# Contacts on a Copper(I)-Binding Protein: Residue by Residue

The target is a copper(I)-binding protein from Xanthomonadaceae, and the binder is a 76-residue minibinder. Every structure and outcome described here was computed, not measured.

Target sequence: MKLPLASLLALLLAACQPTPQGAAGDGGHASGISVASPWLRETPPGAPVVGGFLTLQNPSSGDDRLLAVESALAQRIEIHAMRDEGGVARMRELADGLPLPGGATVELQPGGHHLMFIQPQRPLQAGEHVEATLVFERAGRVPVTFEVRPLSASGASPHH

The site lies mostly on the target's strands. Its oily part includes V49, F53, M82, M91, M116 and I118. Charges sit close by: R41, R76, R90 and R92 are positive, E78 negative. Loops add prolines, among them P44, P45, P48 and P110, and the target's leucine-rich N-terminal segment lies within the binder's reach.

Starting binder sequence: DDDLDDIKVELRYDKEGRPSEIEITYKGIRILLPLWYDEKRDVYMVPSGNMLTEKQLKGFLKYIKEYLKEYLKENQ

Here is the predicted structure of the unmutated complex.
Amino acid sequence: MKLPLASLLALLLAACQPTPQGAAGDGGHASGISVASPWLRETPPGAPVVGGFLTLQNPSSGDDRLLAVESALAQRIEIHAMRDEGGVARMRELADGLPLPGGATVELQPGGHHLMFIQPQRPLQAGEHVEATLVFERAGRVPVTFEVRPLSASGASPHH
Amino acid sequence: DDDLDDIKVELRYDKEGRPSEIEITYKGIRILLPLWYDEKRDVYMVPSGNMLTEKQLKGFLKYIKEYLKEYLKENQ
Repeated sequence: MKLPLASLLALLLAACQPTPQGAAGDGGHASGISVASPWLRETPPGAPVVGGFLTLQNPSSGDDRLLAVESALAQRIEIHAMRDEGGVARMRELADGLPLPGGATVELQPGGHHLMFIQPQRPLQAGEHVEATLVFERAGRVPVTFEVRPLSASGASPHH
Repeated sequence: DDDLDDIKVELRYDKEGRPSEIEITYKGIRILLPLWYDEKRDVYMVPSGNMLTEKQLKGFLKYIKEYLKEYLKENQ
């Protein structure tokens, strides 16, 4: 085996996270914020939360901030960050929203910044689309559609 | 029946008794994967992005083991 098994196993679990290309990430609109690859992880029945992920780009010179996310799927959607506490990352809600400095790209991904859809109104199956609105301080309301990705470690996007 | 059944996937716990890492061992190699805990909702995020209760997390270990068996079979 040319690669150490430990490194390969770590990559296998990370590879469960699909990395859709920006060509499919056209959920942003005329408000100046670019949204790429919005997705949710499929949940088993009874899951109390659903993780949400996407990439935000602020191409303008002015700072913006993601203040809220709204969706019929959940009455409460929280924006979370990881805080590094002596080498241990902990999840914390960003009650004041997520800063988007001018020119920055901010990724929301597992192990980093992310959304939490609290007590979703229904379970999610892979291949579903979930409508939402991102609410920015300056860009205003931006409609997006999240793609539900499978629980499987493969992270395959196509429906089976 | 084959070497792939030697894969062990287990939880490690912190001193407070909460799951803190997934431990994968195979042929003397050990990998530790982080779990990220949300105390308010009593859920864990795994590196794949799934948000799981502790009960669901224990079921997820079996899924990881089966996934690794298939991957190693295809790549050996």

In this first model, binder W36 and M45 covered the oily strand surface, while binder R41 and K40 reached target E78. Binder I29, I31, L68 and Y71 touched the N-terminal segment. Each variant below was built on the working design, which was replaced only when a variant ranked higher.

## 1. G49Q

Binder G49 sat in a loop, in slight contact with target R41, F53 and P110. The substitution exchanged the smallest residue for a longer, polar one.

The predicted effect was strongly negative, and the working design stayed as it was. The variant's interface could not be modelled with confidence. Glutamine's added bulk probably had no room in so close a spot.

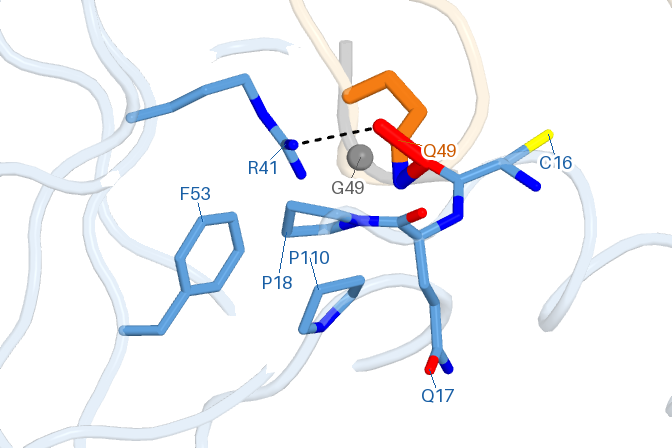
Close-up of G49Q, with the old side chain gray, the new one orange and target residues, including R41, F53 and P110, blue. The close-ups each come from a single predicted structure, whose polar contacts are dashed; some don't hold up in repeat predictions, and the text doesn't count them.

## 2. I29Y, M45F, Y71Q

On the binder's strands, I29 packed against target L5, and M45 against target F53, M91, P110 and H114. Helix residue Y71 touched target L8. The variant placed aromatic rings at 29 and 45 and a polar amide at 71.

It ranked lower, so the working design was kept. No reliable interface emerged, and the three effects cannot be separated. One plausible contributor is the stiffer, bulkier ring at 45, where a flexible methionine had fitted.

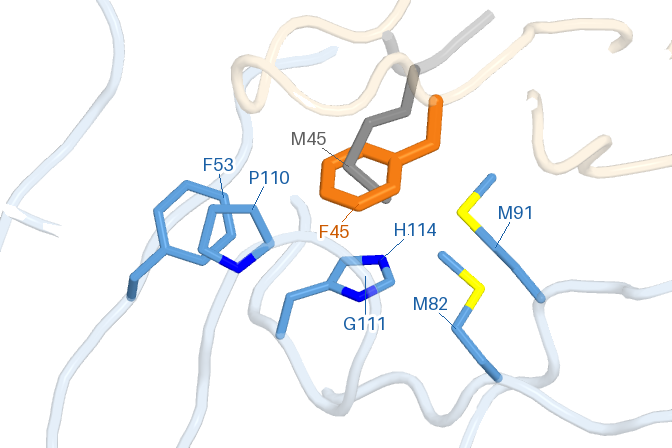
Close-up of M45F with target residues F53, M82, M91, P110 and H114.

## 3. I24Y, P47D, L72I

Binder I24 and L72 had no lasting target contact. Binder P47, in a loop, lightly touched target Q17 and P110. The substitutions brought in an aromatic residue, an acid and a reshaped aliphatic side chain.

A large predicted loss followed, and the variant was dropped. Its binding pose was uncertain, so the contacts do not explain the result. The new charge at 47, beside a proline, may have been unfavorable.

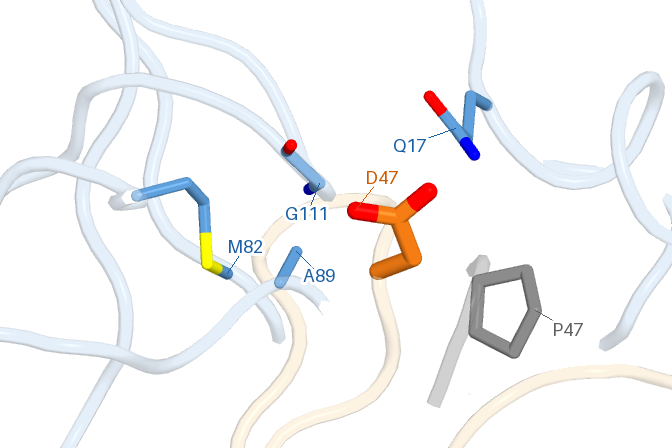
P47D laid onto the earlier design's pose, with target residues Q17, M82, A89 and G111.

## 4. W36Y, R41K, M51A

Binder W36 covered target M82, A89 and G111. Binder R41 formed a salt bridge with target E78 and packed on V49 and I118, but lay near the like charge of target R76. Binder M51 touched target V49, G51 and M116. All three side chains became smaller, and position 41 kept its positive charge.

The set was predicted to destabilize the complex severely, and the working design did not change. The model gave no trustworthy contacts. Lost oily surface at 36 and 51 is a likely factor, though neither was tested alone.

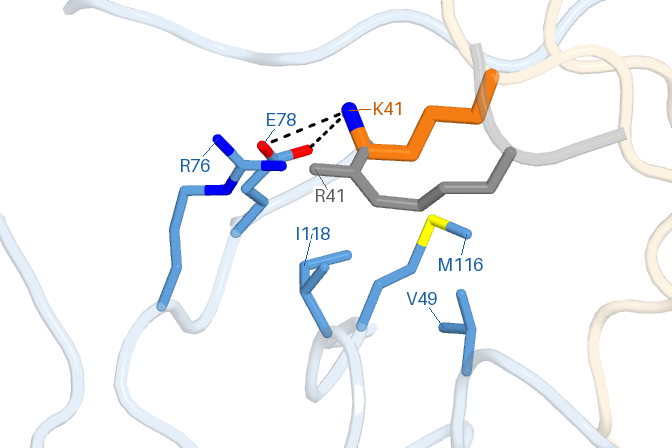
Close-up of R41K with target residues V49, R76, E78, M116 and I118.

## 5. M45Q, T53I, Y63D

Binder M45 still packed on target F53, M91, P110 and H114. Binder T53 touched target P48, and helix residue Y63 lightly met target L151 and S152. The variant put a polar amide at 45, an aliphatic group at 53 and an acid at 63.

It ranked far lower and was not carried forward. Again the interface was not confidently placed. A polar group at 45 would probably suit the oily surroundings poorly, but the blame may be shared.

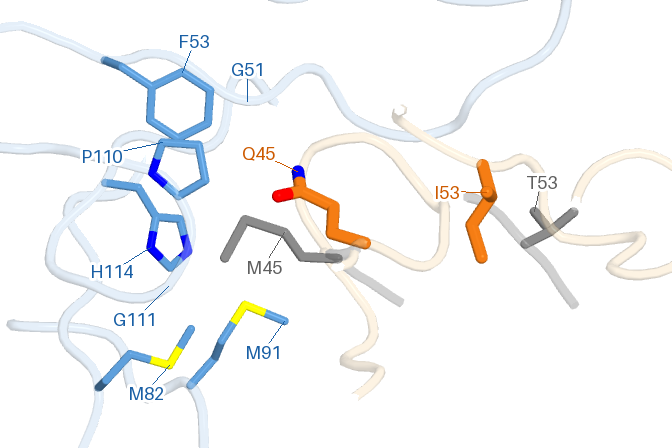
M45Q and T53I laid onto the earlier design's pose, with target residues F53, M82, M91, P110 and H114.

## 6. R41Y

This substitution stood alone. Binder R41 paired with target E78 and packed on V49 and I118, with target R76 close enough to repel it. Tyrosine removed the charge and supplied a polar aromatic ring.

The predicted effect was positive, and R41Y became part of the working design. Binder Y41 packed on target V49, E78, M116 and I118 and hydrogen-bonded to E78. The likely benefit was wider oily contact without a like charge near R76.

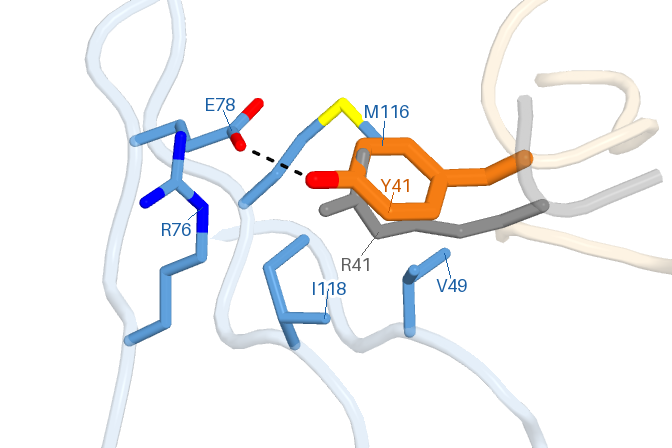
Close-up of R41Y with target residues V49, R76, E78, M116 and I118.

## 7. Q56L

Binder Q56, on the helix, brushed the target loop from P44 to P48. Leucine replaced its polar amide with an aliphatic group.

The variant ranked about level with the working design, which was retained. Binder L56 packed on target P44 and A47, firmer contacts than before, yet with no clear predicted gain. The contacts alone do not say why.

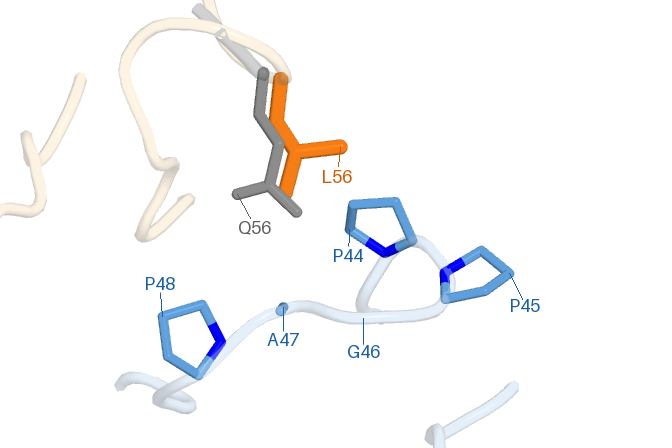
Close-up of Q56L with target residues P44, P45, G46, A47 and P48.

## 8. I24W, Y41N, G49Q

Binder I24 now packed on target L9. Binder Y41 held its contacts with target V49, E78, M116 and I118, and binder G49 lightly touched target R41, G51, F53 and P110. The variant enlarged 24 and 49 and shortened 41.

A large predicted loss resulted, and nothing was carried forward. The interface was not resolved with confidence. G49Q had been strongly unfavorable alone, so it probably contributed here, but the shares of the other two remain unknown.

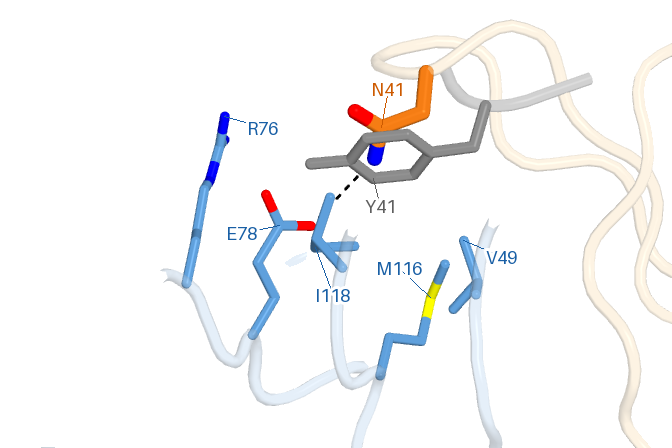
Close-up of Y41N with target residues V49, R76, E78, M116 and I118.

## 9. I24L, T25K, Y41K

Binder I24 packed on target L9, T25 had no steady contact, and Y41 both packed on the strands and hydrogen-bonded to target E78. Two lysines and a leucine took their places.

The variant was predicted to destabilize the complex, so the working design stood. Binder K41 made a salt bridge with target E78 and packed on I118, but lost V49 and M116. Neighboring binder K40 lost its own salt bridge with E78, and L24 no longer held L9. Lysine's lack of an aromatic ring may explain the thinner contact at 41.

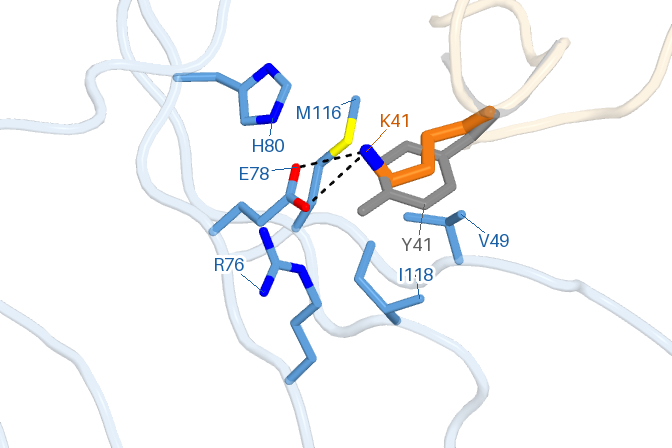
Close-up of Y41K with target residues V49, R76, E78, H80, M116 and I118.

## 10. P47L, L68E, Y71P

Binder P47 packed on target L13, while helix residues L68 and Y71 both packed on target L8. The substitutions put leucine at 47, an acid at 68 and proline at 71.

The variant ranked lower and was set aside. Binder L47 kept L13, and E68 touched target P4, S7 and L8 and hydrogen-bonded to the backbone of L8. P71 held nothing, and binder I29 lost L5, although I24 and I64 gained leucine contacts. Losing the aromatic side chain at 71 may have mattered, but the mixed contacts do not settle it.

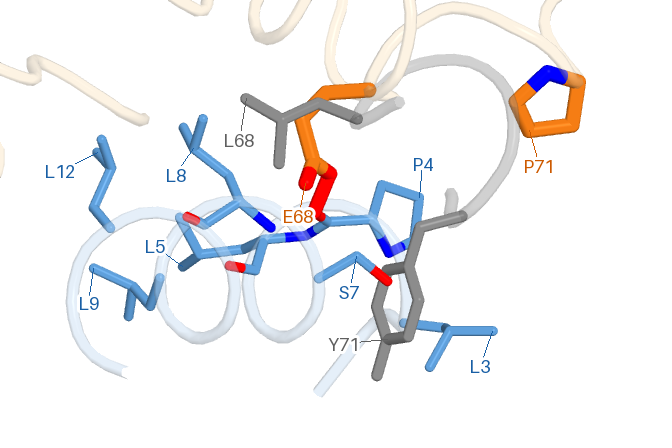
Close-up of L68E and Y71P with target residues P4, L5, S7, L8 and L12.

## 11. W36Y, Y41K, S48F

Binder W36 packed on target M82 and G111, and Y41 on V49, E78, M116 and I118. The backbone of binder S48 hydrogen-bonded to target R41. The variant trimmed 36, charged 41 and enlarged 48.

It ranked far lower, leaving the working design intact. No dependable pose was available to show the new contacts. Lysine at 41 would return a positive charge near target R76, a possible part of the loss.

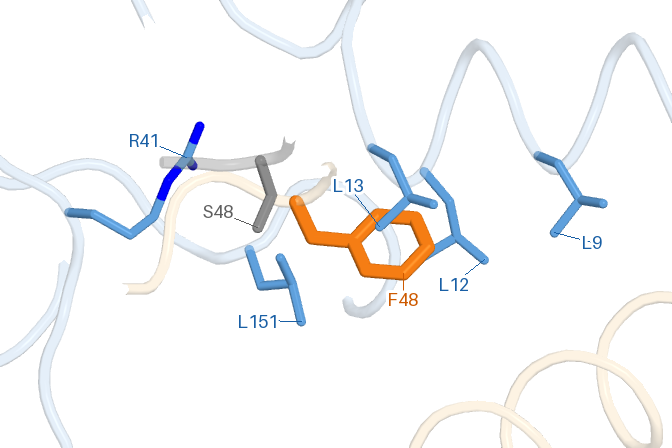
S48F laid onto the earlier design's pose, with target residues L9, L12, L13, R41 and L151.

## 12. D38L, Y63L, L68F

Binder D38 hydrogen-bonded to target H80 and packed on M91 and M116. Binder Y63 packed on target L151, and L68 on L8. Leucine replaced the first two, phenylalanine the third.

The predicted effect was negative, and the working design remained. Binder L38 still packed on H80, M91 and M116, but without the hydrogen bond. L63 kept only a light touch on target A153, F68 gained L12, and binder Y41 lost M116. The loss of polar pairing at 38 is a reasonable suspect, not an isolated cause.

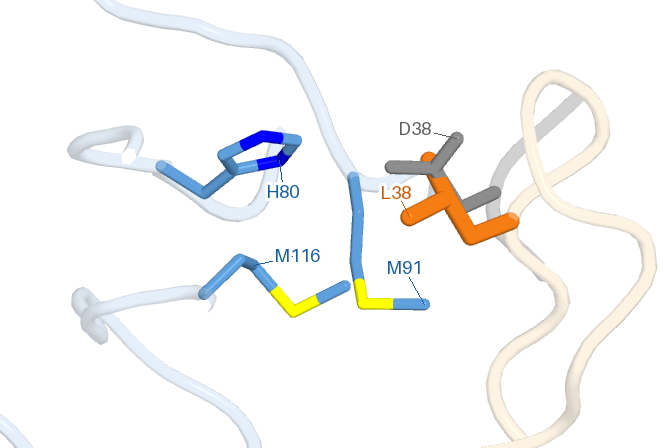
Close-up of D38L with target residues H80, M91 and M116.

## 13. I31S, Q56L, F60Y

Binder I31 packed on target A6 and L9, Q56 brushed the P44 to P48 loop, and helix residue F60 packed on target L151. The variant made 31 small and polar, 56 aliphatic, and added a hydroxyl at 60.

This was a predicted gain, and all three substitutions entered the working design. Binder S31 had no steady contact, L56 packed on target P44 and A47, and Y60 hydrogen-bonded to the backbone of S152. Binder I24 and L33 met target A156, while several contacts with the N-terminal segment disappeared. Q56L had been neutral alone; the new polar contact at 60 may have helped, but I31S was not separated from it.

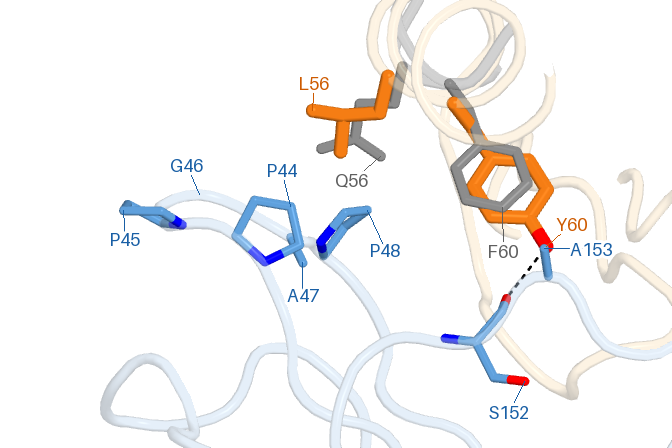
Close-up of Q56L and F60Y with target residues P44, P45, A47, P48, S152 and A153.

## 14. Y41K, P47I, Y63E

Binder Y41 kept its packing and its hydrogen bond to target E78. Binder P47 lightly touched target P110 and S154. Binder Y63 packed on target L151, S152 and A153 and hydrogen-bonded to the backbone of L151. Lysine, isoleucine and glutamate replaced them.

The complex was predicted to be much less stable, and the working design was unchanged. The new interface was too uncertain to read. Exchanging two contacting aromatics for charged chains probably cost oily surface.

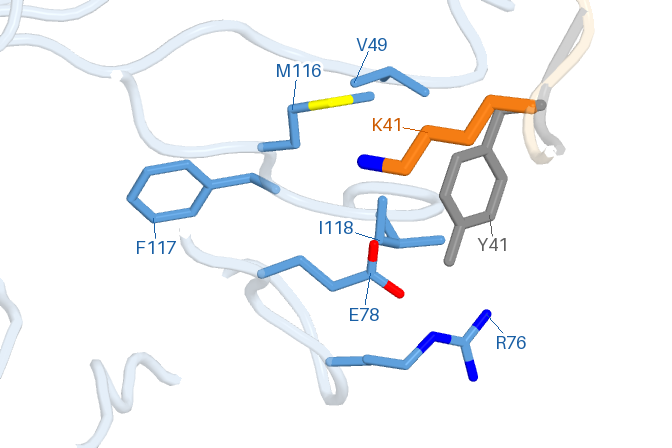
Y41K laid onto the earlier design's pose, with target residues V49, R76, E78, M116, F117 and I118.

## 15. K55E

Binder K55, on the helix, had no steady target contact. The substitution reversed its charge.

The predicted effect was essentially neutral, and K55 was kept. Binder E55 also lacked a steady contact, which probably explains why the reversal mattered so little.

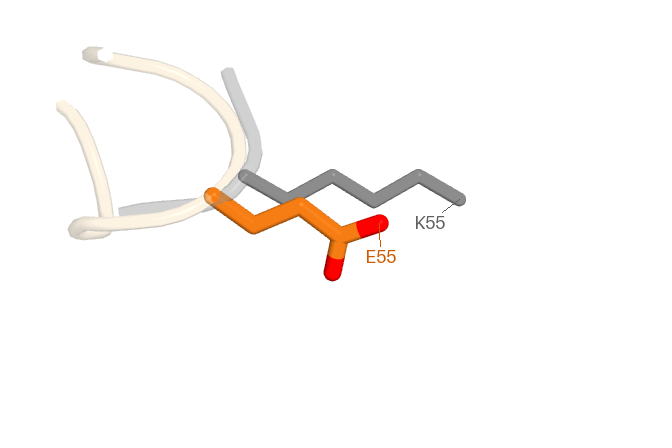
Close-up of K55E, with no target residue close enough to be drawn.

## 16. L33I, Y41F, V43T

Binder L33 packed on target G155 and A156, Y41 held V49, E78, M116 and I118, and V43 packed on target P48 and V49. The variant reshaped 33, removed the hydroxyl at 41 and made 43 more polar.

It ranked far lower and was rejected. Its contacts could not be assigned reliably. Phenylalanine cannot make tyrosine's side-chain hydrogen bond to E78, which may account for part of the loss.

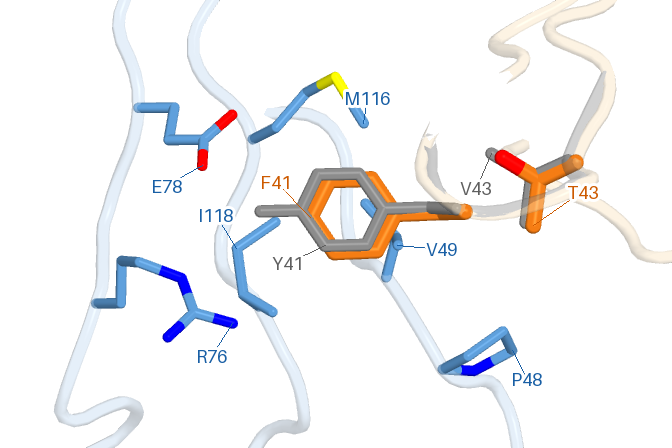
Y41F and V43T laid onto the earlier design's pose, with target residues P48, V49, R76, E78, M116 and I118.

## 17. L52F

Binder L52, in a loop, had no steady contact with the target. Phenylalanine offered a larger, aromatic surface.

There was no meaningful predicted change, so L52 stayed. Binder F52 packed on target P44, and binder Y60 gained contact with L151. These additions did not translate into a better rank, for reasons the contacts leave open.

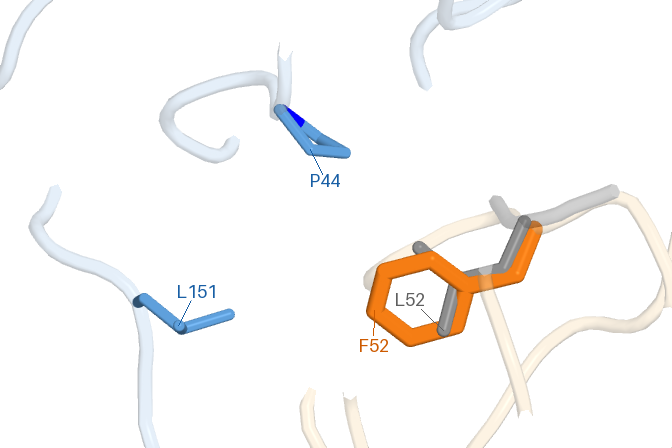
Close-up of L52F with target residues P44 and L151.

## 18. V46P, L52F, L72R

Binder V46 lightly touched target P110, while L52 and L72 made no steady contact. Proline, phenylalanine and arginine replaced them.

The variant ranked higher, and all three substitutions joined the working design. Yet P46 still only grazed P110, F52 met L151 lightly, and R72 touched nothing steadily. Binder Y26 gained target P158 and Y60 gained L151, while V43 lost V49 and S48 lost its contacts with S152. L52F had been neutral alone; the contacts do not show whether V46P, L72R or the combination brought the gain.

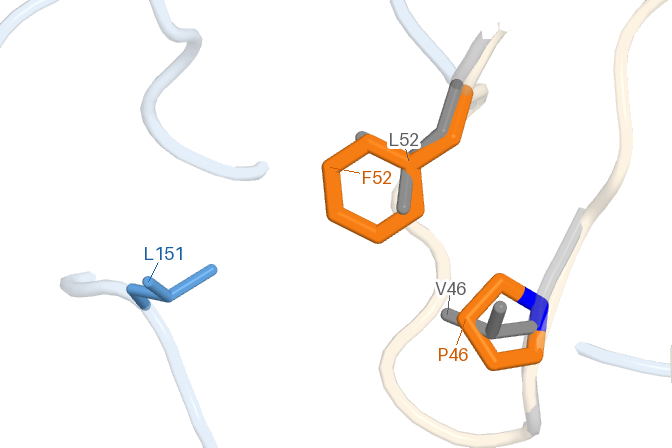
Close-up of L52F and V46P with target residue L151.

## 19. E39D, V43F, Y60H

Binder E39 formed a salt bridge with target R92. Binder V43 lightly touched target P48, V49, M91 and M116, and Y60 packed on L151 and hydrogen-bonded to the backbone of S152. The variant shortened the acid, enlarged 43 and put histidine at 60.

A large predicted loss followed, and the working design was retained. Binder D39 kept its salt bridge, and F43 packed on V49, M91 and M116. H60 kept the hydrogen bond but lost L151, while binder I24, Y26 and L33 lost A156 or P158. Weaker hold on the target's C-terminal tail may outweigh the gains at 43.

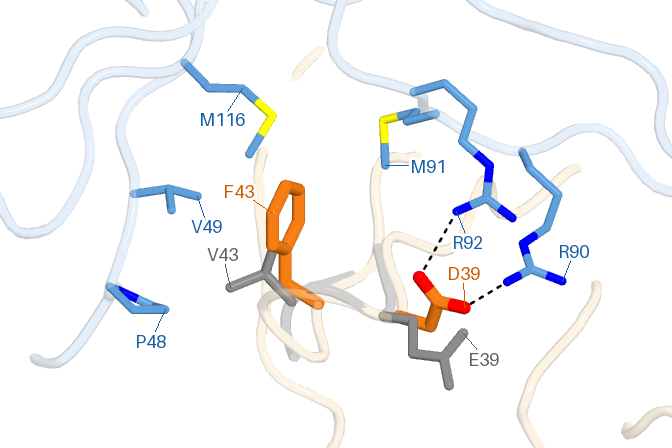
Close-up of V43F and E39D with target residues P48, V49, R90, M91, R92 and M116.

## The final design

The best design overall was the one reached with V46P, L52F and L72R, which also carried R41Y, I31S, Q56L and F60Y. It was predicted to rank far above the start, with a confidently modelled interface.

Final binder sequence: DDDLDDIKVELRYDKEGRPSEIEITYKGIRSLLPLWYDEKYDVYMPPSGNMFTEKLLKGYLKYIKEYLKEYRKENQ

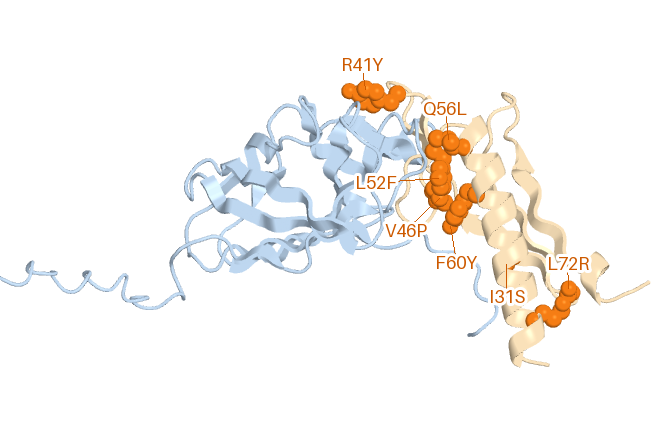
The whole final complex, target pale blue and binder pale orange, with side chains that differ from the start as orange spheres.

## What this target wants from a binder

The predictions favor an oily center with polar contacts at its edges. Binder W36 and M45 cover target M82, M91, F53 and P110; smaller or more polar replacements ranked lower, as did phenylalanine at 45, but always alongside other substitutions.

Position 41 gives the clearest positive lesson. Tyrosine, tested alone, improved on arginine by joining oily packing to a hydrogen bond with target E78. Lysine, asparagine and phenylalanine all appeared in lower-ranked variants, though never alone. Nearby, acids at 38 and 39 suit target H80 and R92.

Glycine is favored at 49: glutamine there was strongly unfavorable by itself. On the helix, aromatic residues at 60 and 63 suit the target's L151 to A153 stretch, and tyrosine can add hydrogen bonds to its backbone. Acids or leucine at 63, and histidine at 60, came only in lower-ranked sets. Leucine at 56 is tolerated against P44 and A47.

Contacts with the target's N-terminal leucines appear less essential, since the ranking rose as several were lost and others formed with the C-terminal tail. Position 55, which touches nothing steadily, tolerated a charge reversal. The predictions advise against bulk at 49, a positive charge at 41, and judging a substitution by its contact gains alone.